User: The target is the bacterial small ribosomal subunit protein bS6: MAKVSAKYEVMVVFSLKNGEEPMKALVEKFKERIERHAEAVEVNEDWGKRKLAYPIEDETEGYYVIYTFQSQPEYPAELSRRLNITDGVLRSLVTVVE

The starting nanobody, numbered sequentially along its chain, is: QVKLEESGGGSVQTGGSLRLTCAASGRTLSIVIFGWFRQAPGKEREFVSGIIEALGWAGYADSVKGRFTISRDNAKNTVDLQMNSLKPEDTAIYYCAANRRFIFPERPEGLDYWGQGTQVTVSS

Predicted complex (target, then binder):
């Protein structure tokens, strides 16, 4: 069944507990993973490091990244599940753009 | 569609407090970010505070840090701005804004939904 591709955004809060270099590597790893499952992948790091309004896993800051991509509708849920089990990811939230 | 309605504005003396409330109605389940902006006479609209509660983010302009607190009540579809230690330079029309996409809340361009504004006046 051919399904209509749609545009999605996911905002990911990455942990800084292991320093910035491992965090940036993880950011790139997810960019590459999304590129294997989606088209028109963009990465926006303009948000950067932010203080958390409440502790998450005993951390008080996080690194905020937005991935934008086009994919089949099943992929955003798969990506969300993968993010939720990944060490170094504190939170993620997916939304539909179009 | 989403409708935003601000309330809680008014006049207060320097050092006083006000609490603004933004009530969201309509298709609000898709809203990921809320913000407060303000515009003083003759000035450009500027960011005051924003929140993405699900992702643990609440941000503040430097001029209001430590004095203002943003909070969200998902059950009531409201976003509040508690404003303490008010100063004459806080005098402005305060606007609630919301968006379904993750964009920079500090920049008003691209925010999809805006309230009509509520006046806050802080006298000496």
């Amino acid at each position: 069944m051919a399904k209509v591709s749609a545009k999605y955004e996911v905002m990911v809060v990455f942990s800084l507990k292991n320093g910035e270099e491992p965090m940036k590597a993880l950011v790139e790893k997810f960019k590459e993973r999304i590129e294997r499952h989606a088209e028109a992948v963009e990465v926006n790091e303009d948000w950067g490091k932010r203080k958390l309004a409440y502790p998450i896993e005993d951390e008080t800051e996080g690194y905020y990244v937005i991935y934008t991509f086009q994919s089949q509708p099943e992929y955003p849920a798969e990506l969300s599940r993968r993010l939720n089990i990944t060490d170094g990811v504190l939170r993620s939230l997916v939304t539909v753009v179009e | 569609q989403v409708k935003l309605e601000e309330s809680g504005g008014g006049s207060v003396q320097t050092g006083g407090s006000l609490r603004l409330t933004c009530a969201a109605s309509g298709r609000t389940l898709s809203i990921v970010i809320f913000g407060w902006f303000r515009q003083a006479p003759g000035k450009e609209r500027e960011f005051v505070s924003g929140i993405i509660e699900a992702l643990g983010w609440a941000g503040y302009a430097d001029s209001v840090k430590g004095r203002f607190t943003i909070s969200r009540d998902n059950a009531k579809n409201t976003v509040d701005l508690q404003m303490n230690s008010l100063k004459p330079e806080d005098t402005a029309i305060y606007y609630c804004a919301a968006n379904r996409r993750f964009i920079f809340p500090e920049r008003p361009e691209g925010l999809d939904y805006w309230g009509q504004g509520t006046q806050v006046t802080v006298s000496s």

Advisor: All structures and binding changes here are computed from modelled interfaces, not measured.

User: Suppose someone swaps in W57F, where the nanobody's CDR2 tryptophan rests against target W47, R50 and Y64. Is that an upgrade?

Advisor: No, it is predicted to be a wash, so the starting design stays. The smaller ring loses R50 but keeps both aromatic partners, which may be enough.

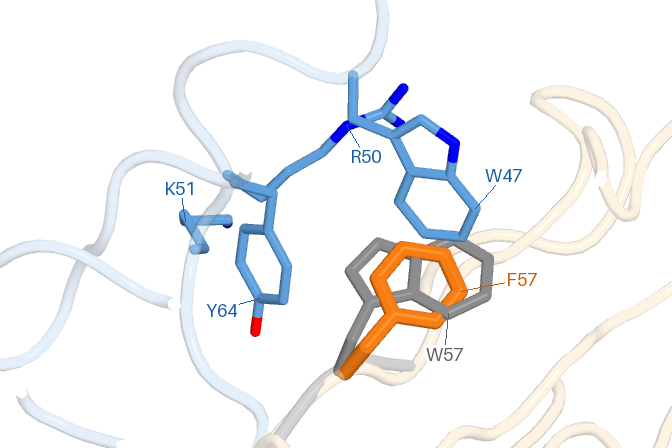
W57F beside target W47, R50 and Y64, with the old side chain gray, the new one orange and target residues blue. These views use one predicted model apiece and draw its polar contacts as dashes; the description keeps to bonds found in a majority of the models.

User: Classify the effect of G56A with F104L. G56 makes backbone hydrogen bonds to target A53 and Y54, and F104, in CDR3, touches target D46 and W47.

Advisor: Predicted binding increases, making this the running best. A56 keeps the A53 bond and packs against Y54, L104 keeps both partners, and nanobody I103 gains a backbone bond to W47. The added methyl may fill space while leucine lets CDR3 settle, but neither is tested alone.

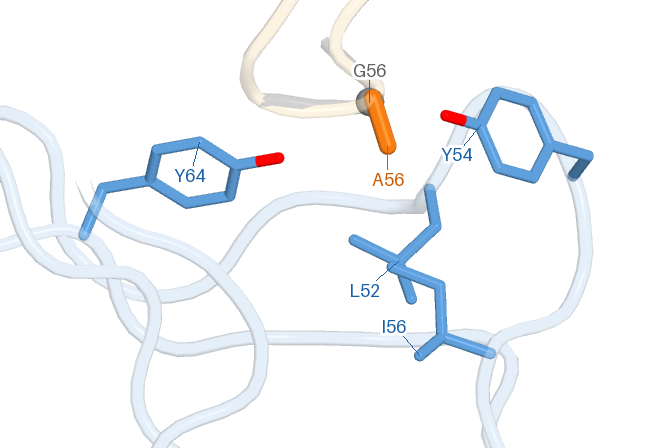
G56A near target L52, Y54, I56 and Y64.

User: I52 lies against target W47, and L104 against D46 and W47. Would an I52Y, L104I mutant beat the running best?

Advisor: Probably not; it is predicted to fall far short. Y52 still meets W47, but I104 only grazes it and loses D46. Tyrosine's bulk or isoleucine's branching near the backbone could disturb the fit.

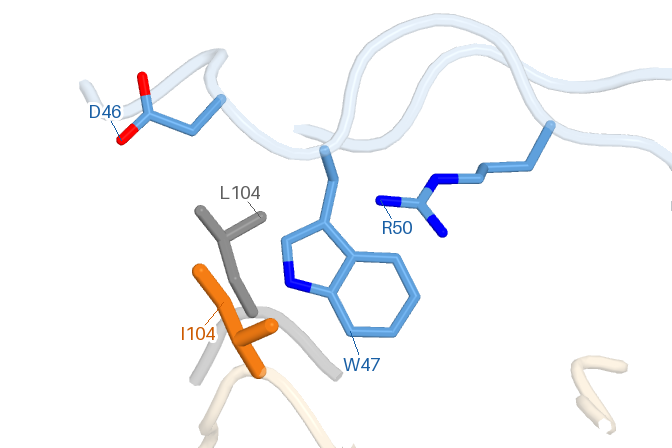
L104I near target D46, W47 and R50.

User: R100 forms a salt bridge with target E98. F102 bonds through its backbone to target E9 and packs against E9, M11, I66, L93 and T95. Would I regret ordering R100W with F102W?

Advisor: Probably; predicted binding gets far worse. W100 finds no lasting partner, and W102 reaches W47 but leaves L93 and T95. The lost charge pair and the oversized ring are both plausible causes.

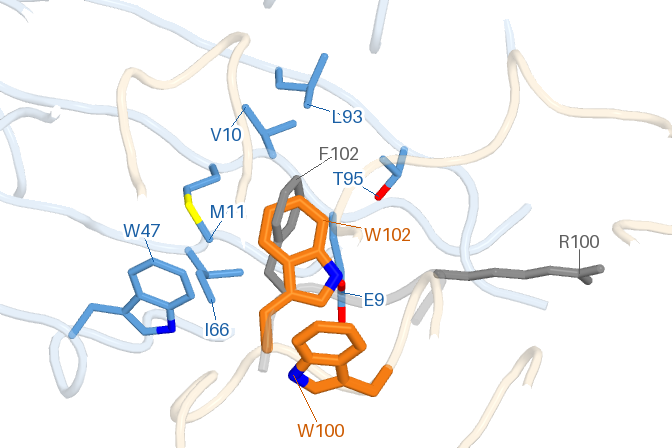
F102W and R100W, with target E9, M11, W47, I66, L93 and T95.

User: W57 still touches target W47, R50 and Y64. On this background, is W57F worse than the running best?

Advisor: No, they're comparable in the predictions, and tryptophan stays. Again only the R50 contact goes, suggesting it adds little here.

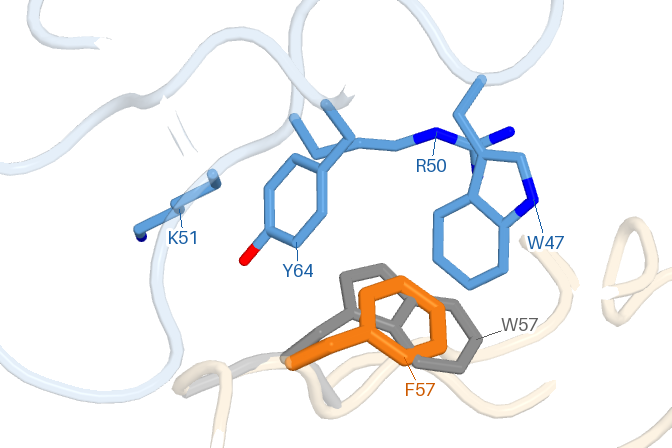
W57F beside target W47, R50, K51 and Y64.

User: A58 grazes target A53. R101 forms a salt bridge with target E9, touches V97 and sits near positively charged K7. Is it true that A58P with R101S leaves binding unaffected?

Advisor: No, predicted binding drops sharply. P58 packs against A53, while S101 offers E9 only a hydrogen bond. Losing arginine's charge and reach may outweigh any relief from K7, though proline could also strain CDR2.

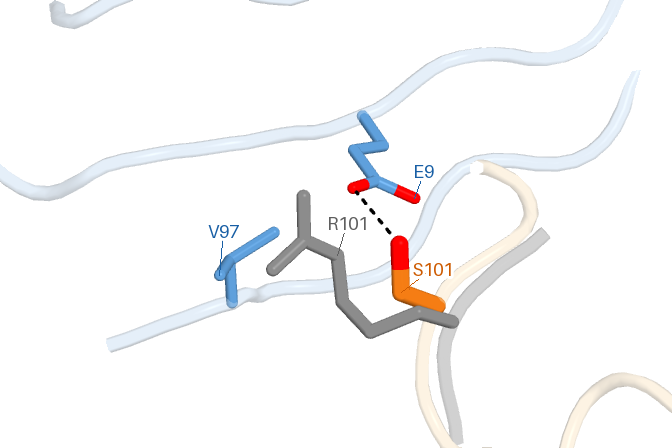
R101S near target E9 and V97.

User: Suppose F102L goes in alone, replacing the ring among target E9, M11, I66, L93 and T95. An upgrade?

Advisor: No, a large predicted downgrade. Leucine keeps only M11 and T95, and the backbone bond to E9 disappears. Phenylalanine's broad, flat ring seems to cover this largely hydrophobic strand surface in a way leucine cannot.

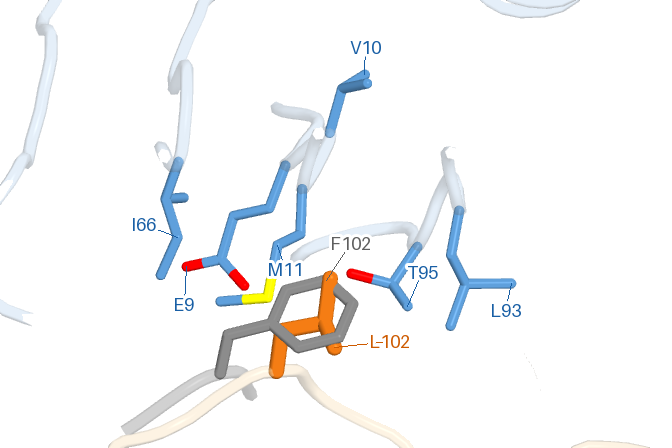
F102L among target E9, M11, I66, L93 and T95.

User: Classify L55M with F102V. L55 packs against target M11, V13, R91, S92 and L93, with a backbone bond to Y64, and F102 covers the neighboring patch.

Advisor: Predicted binding decreases. M55 keeps those partners and adds V12, but V102 loses I66, T95 and the E9 bond. The missing ring is the likelier cause, with methionine's own effect unresolved.

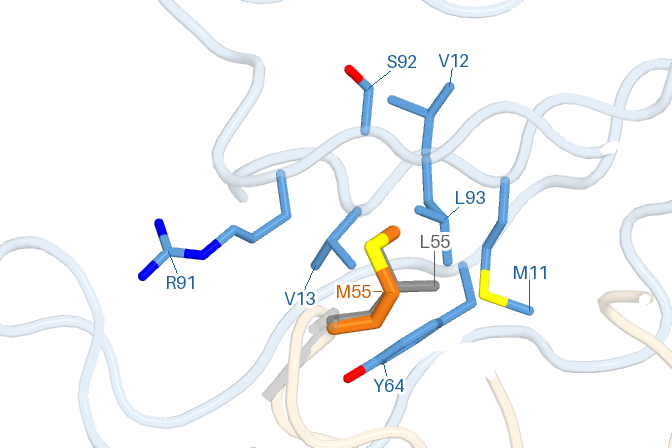
L55M among target M11, V12, V13, Y64, R91, S92 and L93.

User: A54 only brushes target R91 and L93, while R101 pairs with target E9 and touches V97. Would A54P with R101K beat the running best?

Advisor: Probably not; it falls short in the model. P54 packs against L93, but K101 loses the salt bridge and hardly reaches either partner. Positive charge may be insufficient without arginine's longer, forked tip, although proline could share the blame.

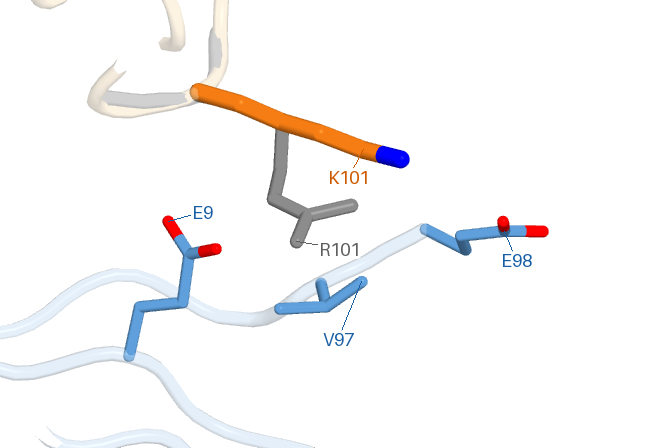
R101K near target E9, V97 and E98.

User: A56 contacts target A53 and Y54, and P105 leans on target W47. Would I regret ordering A56H with P105L?

Advisor: Probably; predicted binding gets worse. H56 adds hydrogen bonds to Y54 and reaches target I56, but L105 loses its hold on the target, and nanobody I103 loses its W47 bond. Removing proline may loosen CDR3 more than histidine can offset.

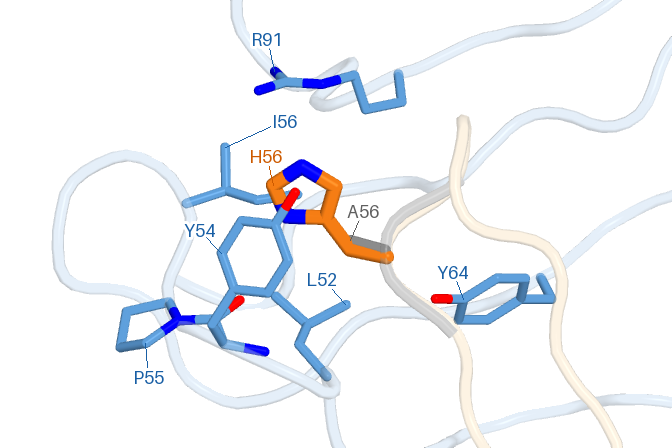
A56H near target L52, Y54, I56 and Y64.

User: Is A54W, replacing the alanine that brushes target R91 and L93, worse than the running best?

Advisor: No, they're predicted to be comparable, so alanine stays. W54 packs against both and hydrogen bonds with target Y54, R91 and S92. Meanwhile CDR3 loses contacts with target D46 and W47, perhaps cancelling the gain.

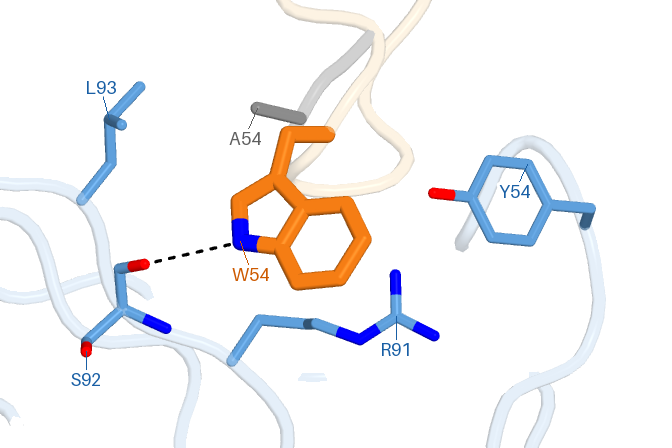
A54W beside target Y54, R91, S92 and L93.

User: F102 covers the patch around target M11, and P105 meets target W47. Is it true that F102L with P105D leaves binding unaffected?

Advisor: No, predicted binding falls steeply. L102 again keeps only M11 and T95, and D105 has no stable contact. F102L alone already costs heavily, so aspartate's share is unclear.

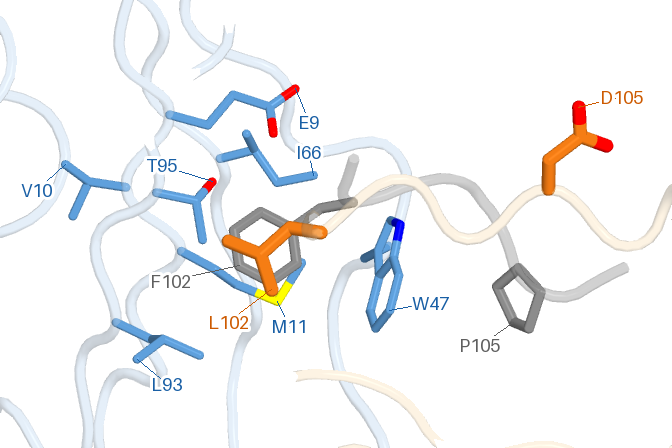
F102L and P105D, with target E9, M11, W47, I66, L93 and T95.

User: Suppose someone swaps in I52P, where isoleucine touches target W47. Is that an upgrade?

Advisor: No, a predicted downgrade. Proline still touches W47, so the contacts don't explain it. Its constrained backbone may suit the start of CDR2 poorly.

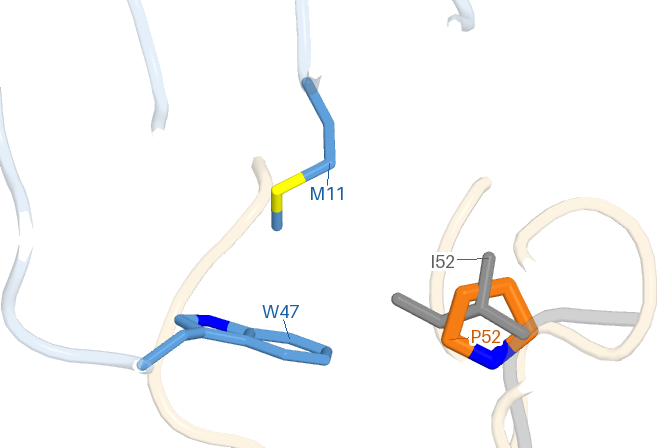
I52P near target M11 and W47.

User: Classify E53D with A54E. E53 skims target Y54, and A54 skims target R91 and L93.

Advisor: Predicted binding is unchanged, and neither is kept. D53 remains marginal, while E54 packs against L93 without forming a salt bridge to R91. These side chains seem peripheral.

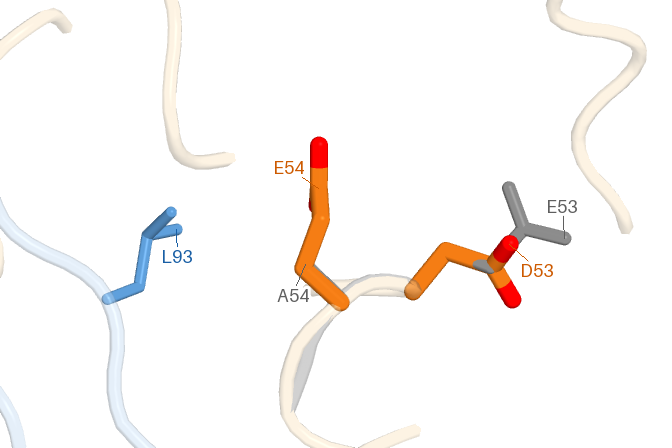
A54E and E53D, with target L93.

User: I103 meets target W47 through a backbone hydrogen bond. Would I103S beat the running best?

Advisor: Most likely, yes: predicted binding improves, and this mutant becomes the running best. Serine keeps the same bond, so contacts offer no explanation. A small polar residue may suit a spot where the hydrophobic side chain has no target partner.

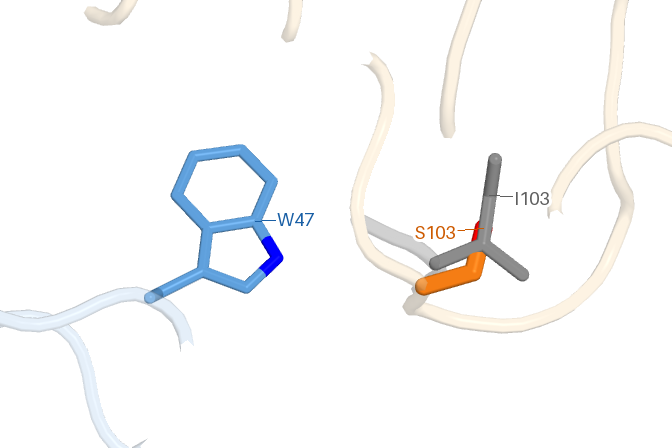
I103S beside target W47.

User: L29 and I31, in CDR1, make no lasting target contact. Would I regret ordering L29S with I31S?

Advisor: Probably; predicted binding gets worse. Neither serine engages the target, so any cause is likely indirect, perhaps weaker support for the binding loops.

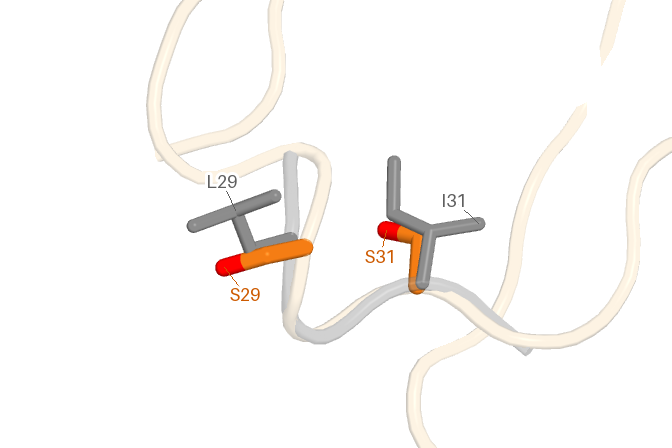
L29S and I31S, with no target residue close enough to draw.

User: Is I31S alone, at that same non-contacting position, worse than the running best?

Advisor: Yes, worse in the predictions. S31 also stays clear of the target, but it is enough to cause a loss, suggesting isoleucine helps hold the nanobody's shape.

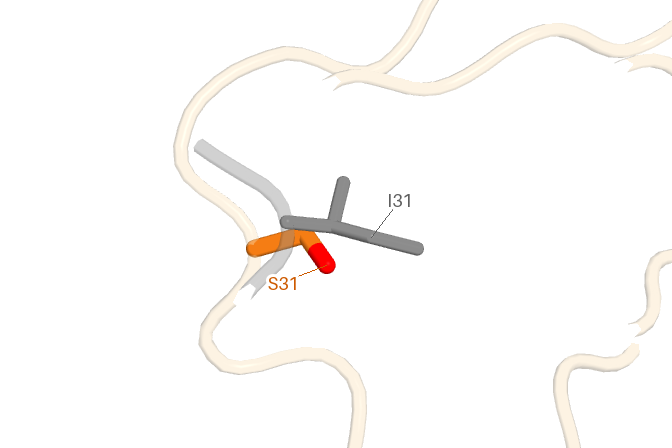
I31S, with no target residue close enough to draw.

User: Is it true that I31S with W57F leaves binding unaffected? I31 has no steady partner, and W57 touches target W47, R50 and Y64.

Advisor: No, predicted binding drops a long way, further than with I31S alone. S31 remains out of contact and F57 loses R50. The smaller ring, neutral on earlier backgrounds, may cost more once CDR1 is altered.

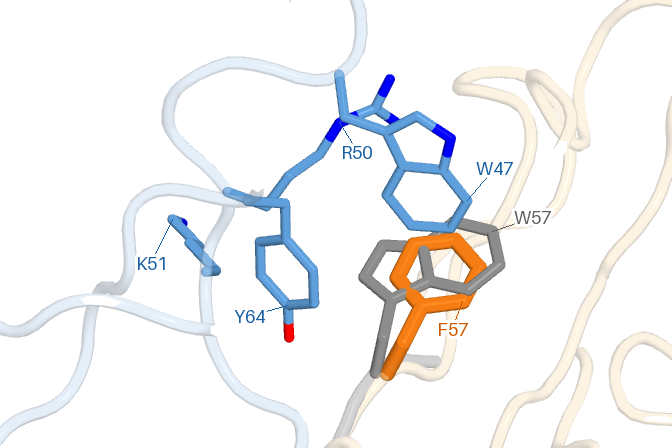
W57F near target W47, R50 and Y64.

User: Suppose P105N goes in, replacing the proline against target W47. An upgrade?

Advisor: No, the model gives a downgrade. N105 makes no lasting contact, nanobody S103 loses its W47 bond, and L104 loses target D46. As with leucine and aspartate here, W47 packing vanishes, so proline probably both supplies that contact and shapes the loop.

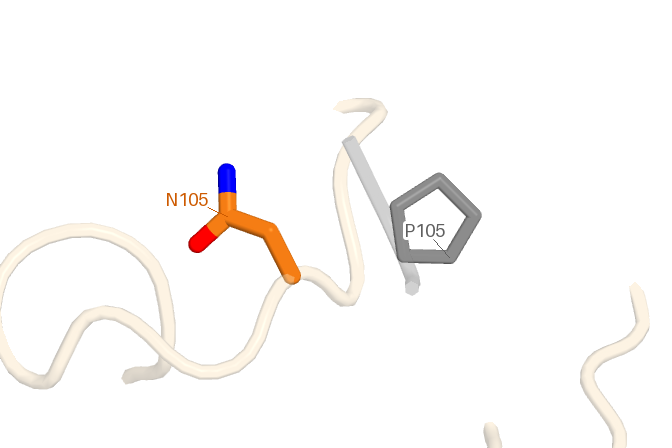
P105N, with the old binder laid onto the new pose and no target residue close enough to draw.

User: Which design comes out best overall, and what does this target want?

Advisor: The best carries G56A, F104L and I103S, with a confidently modelled interface and better predicted binding than the start: QVKLEESGGGSVQTGGSLRLTCAASGRTLSIVIFGWFRQAPGKEREFVSGIIEALAWAGYADSVKGRFTISRDNAKNTVDLQMNSLKPEDTAIYYCAANRRFSLPERPEGLDYWGQGTQVTVSS

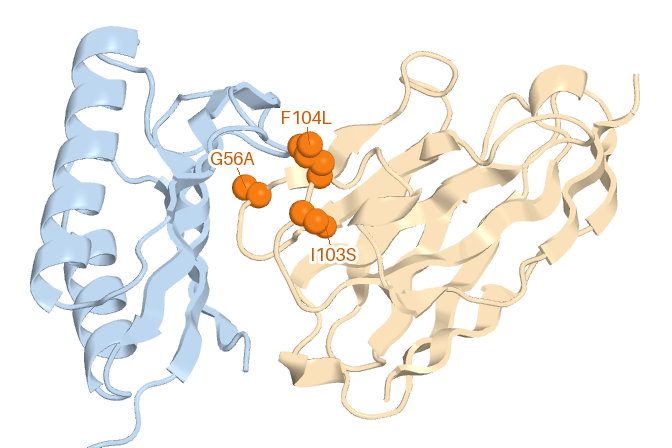
The whole final complex, with the target pale blue, the binder pale orange and side chains that differ from the start as orange spheres.

The predictions favor hydrophobic coverage of the target's strands around M11 and L93, supplied by nanobody F102 and L55. Every mutant with a larger or smaller residue at 102 fares worse. Beside that patch, they favor arginine at 101 to pair with target E9, and nanobody E106 makes another salt bridge with target R50.

Around target W47, they favor the nanobody's I52, an aromatic ring at 57, L104 and P105, with a small polar S103 bonding through its backbone. A56 fits against target A53 and Y54, while nanobody position 54 accepts varied side chains without a net gain.

They argue against shortening R101, putting proline at 52, replacing P105, or swapping I31 for serine merely because it lies outside the interface. Extra contacts in CDR2 bring no predicted benefit in mutants where CDR3 loses its grip.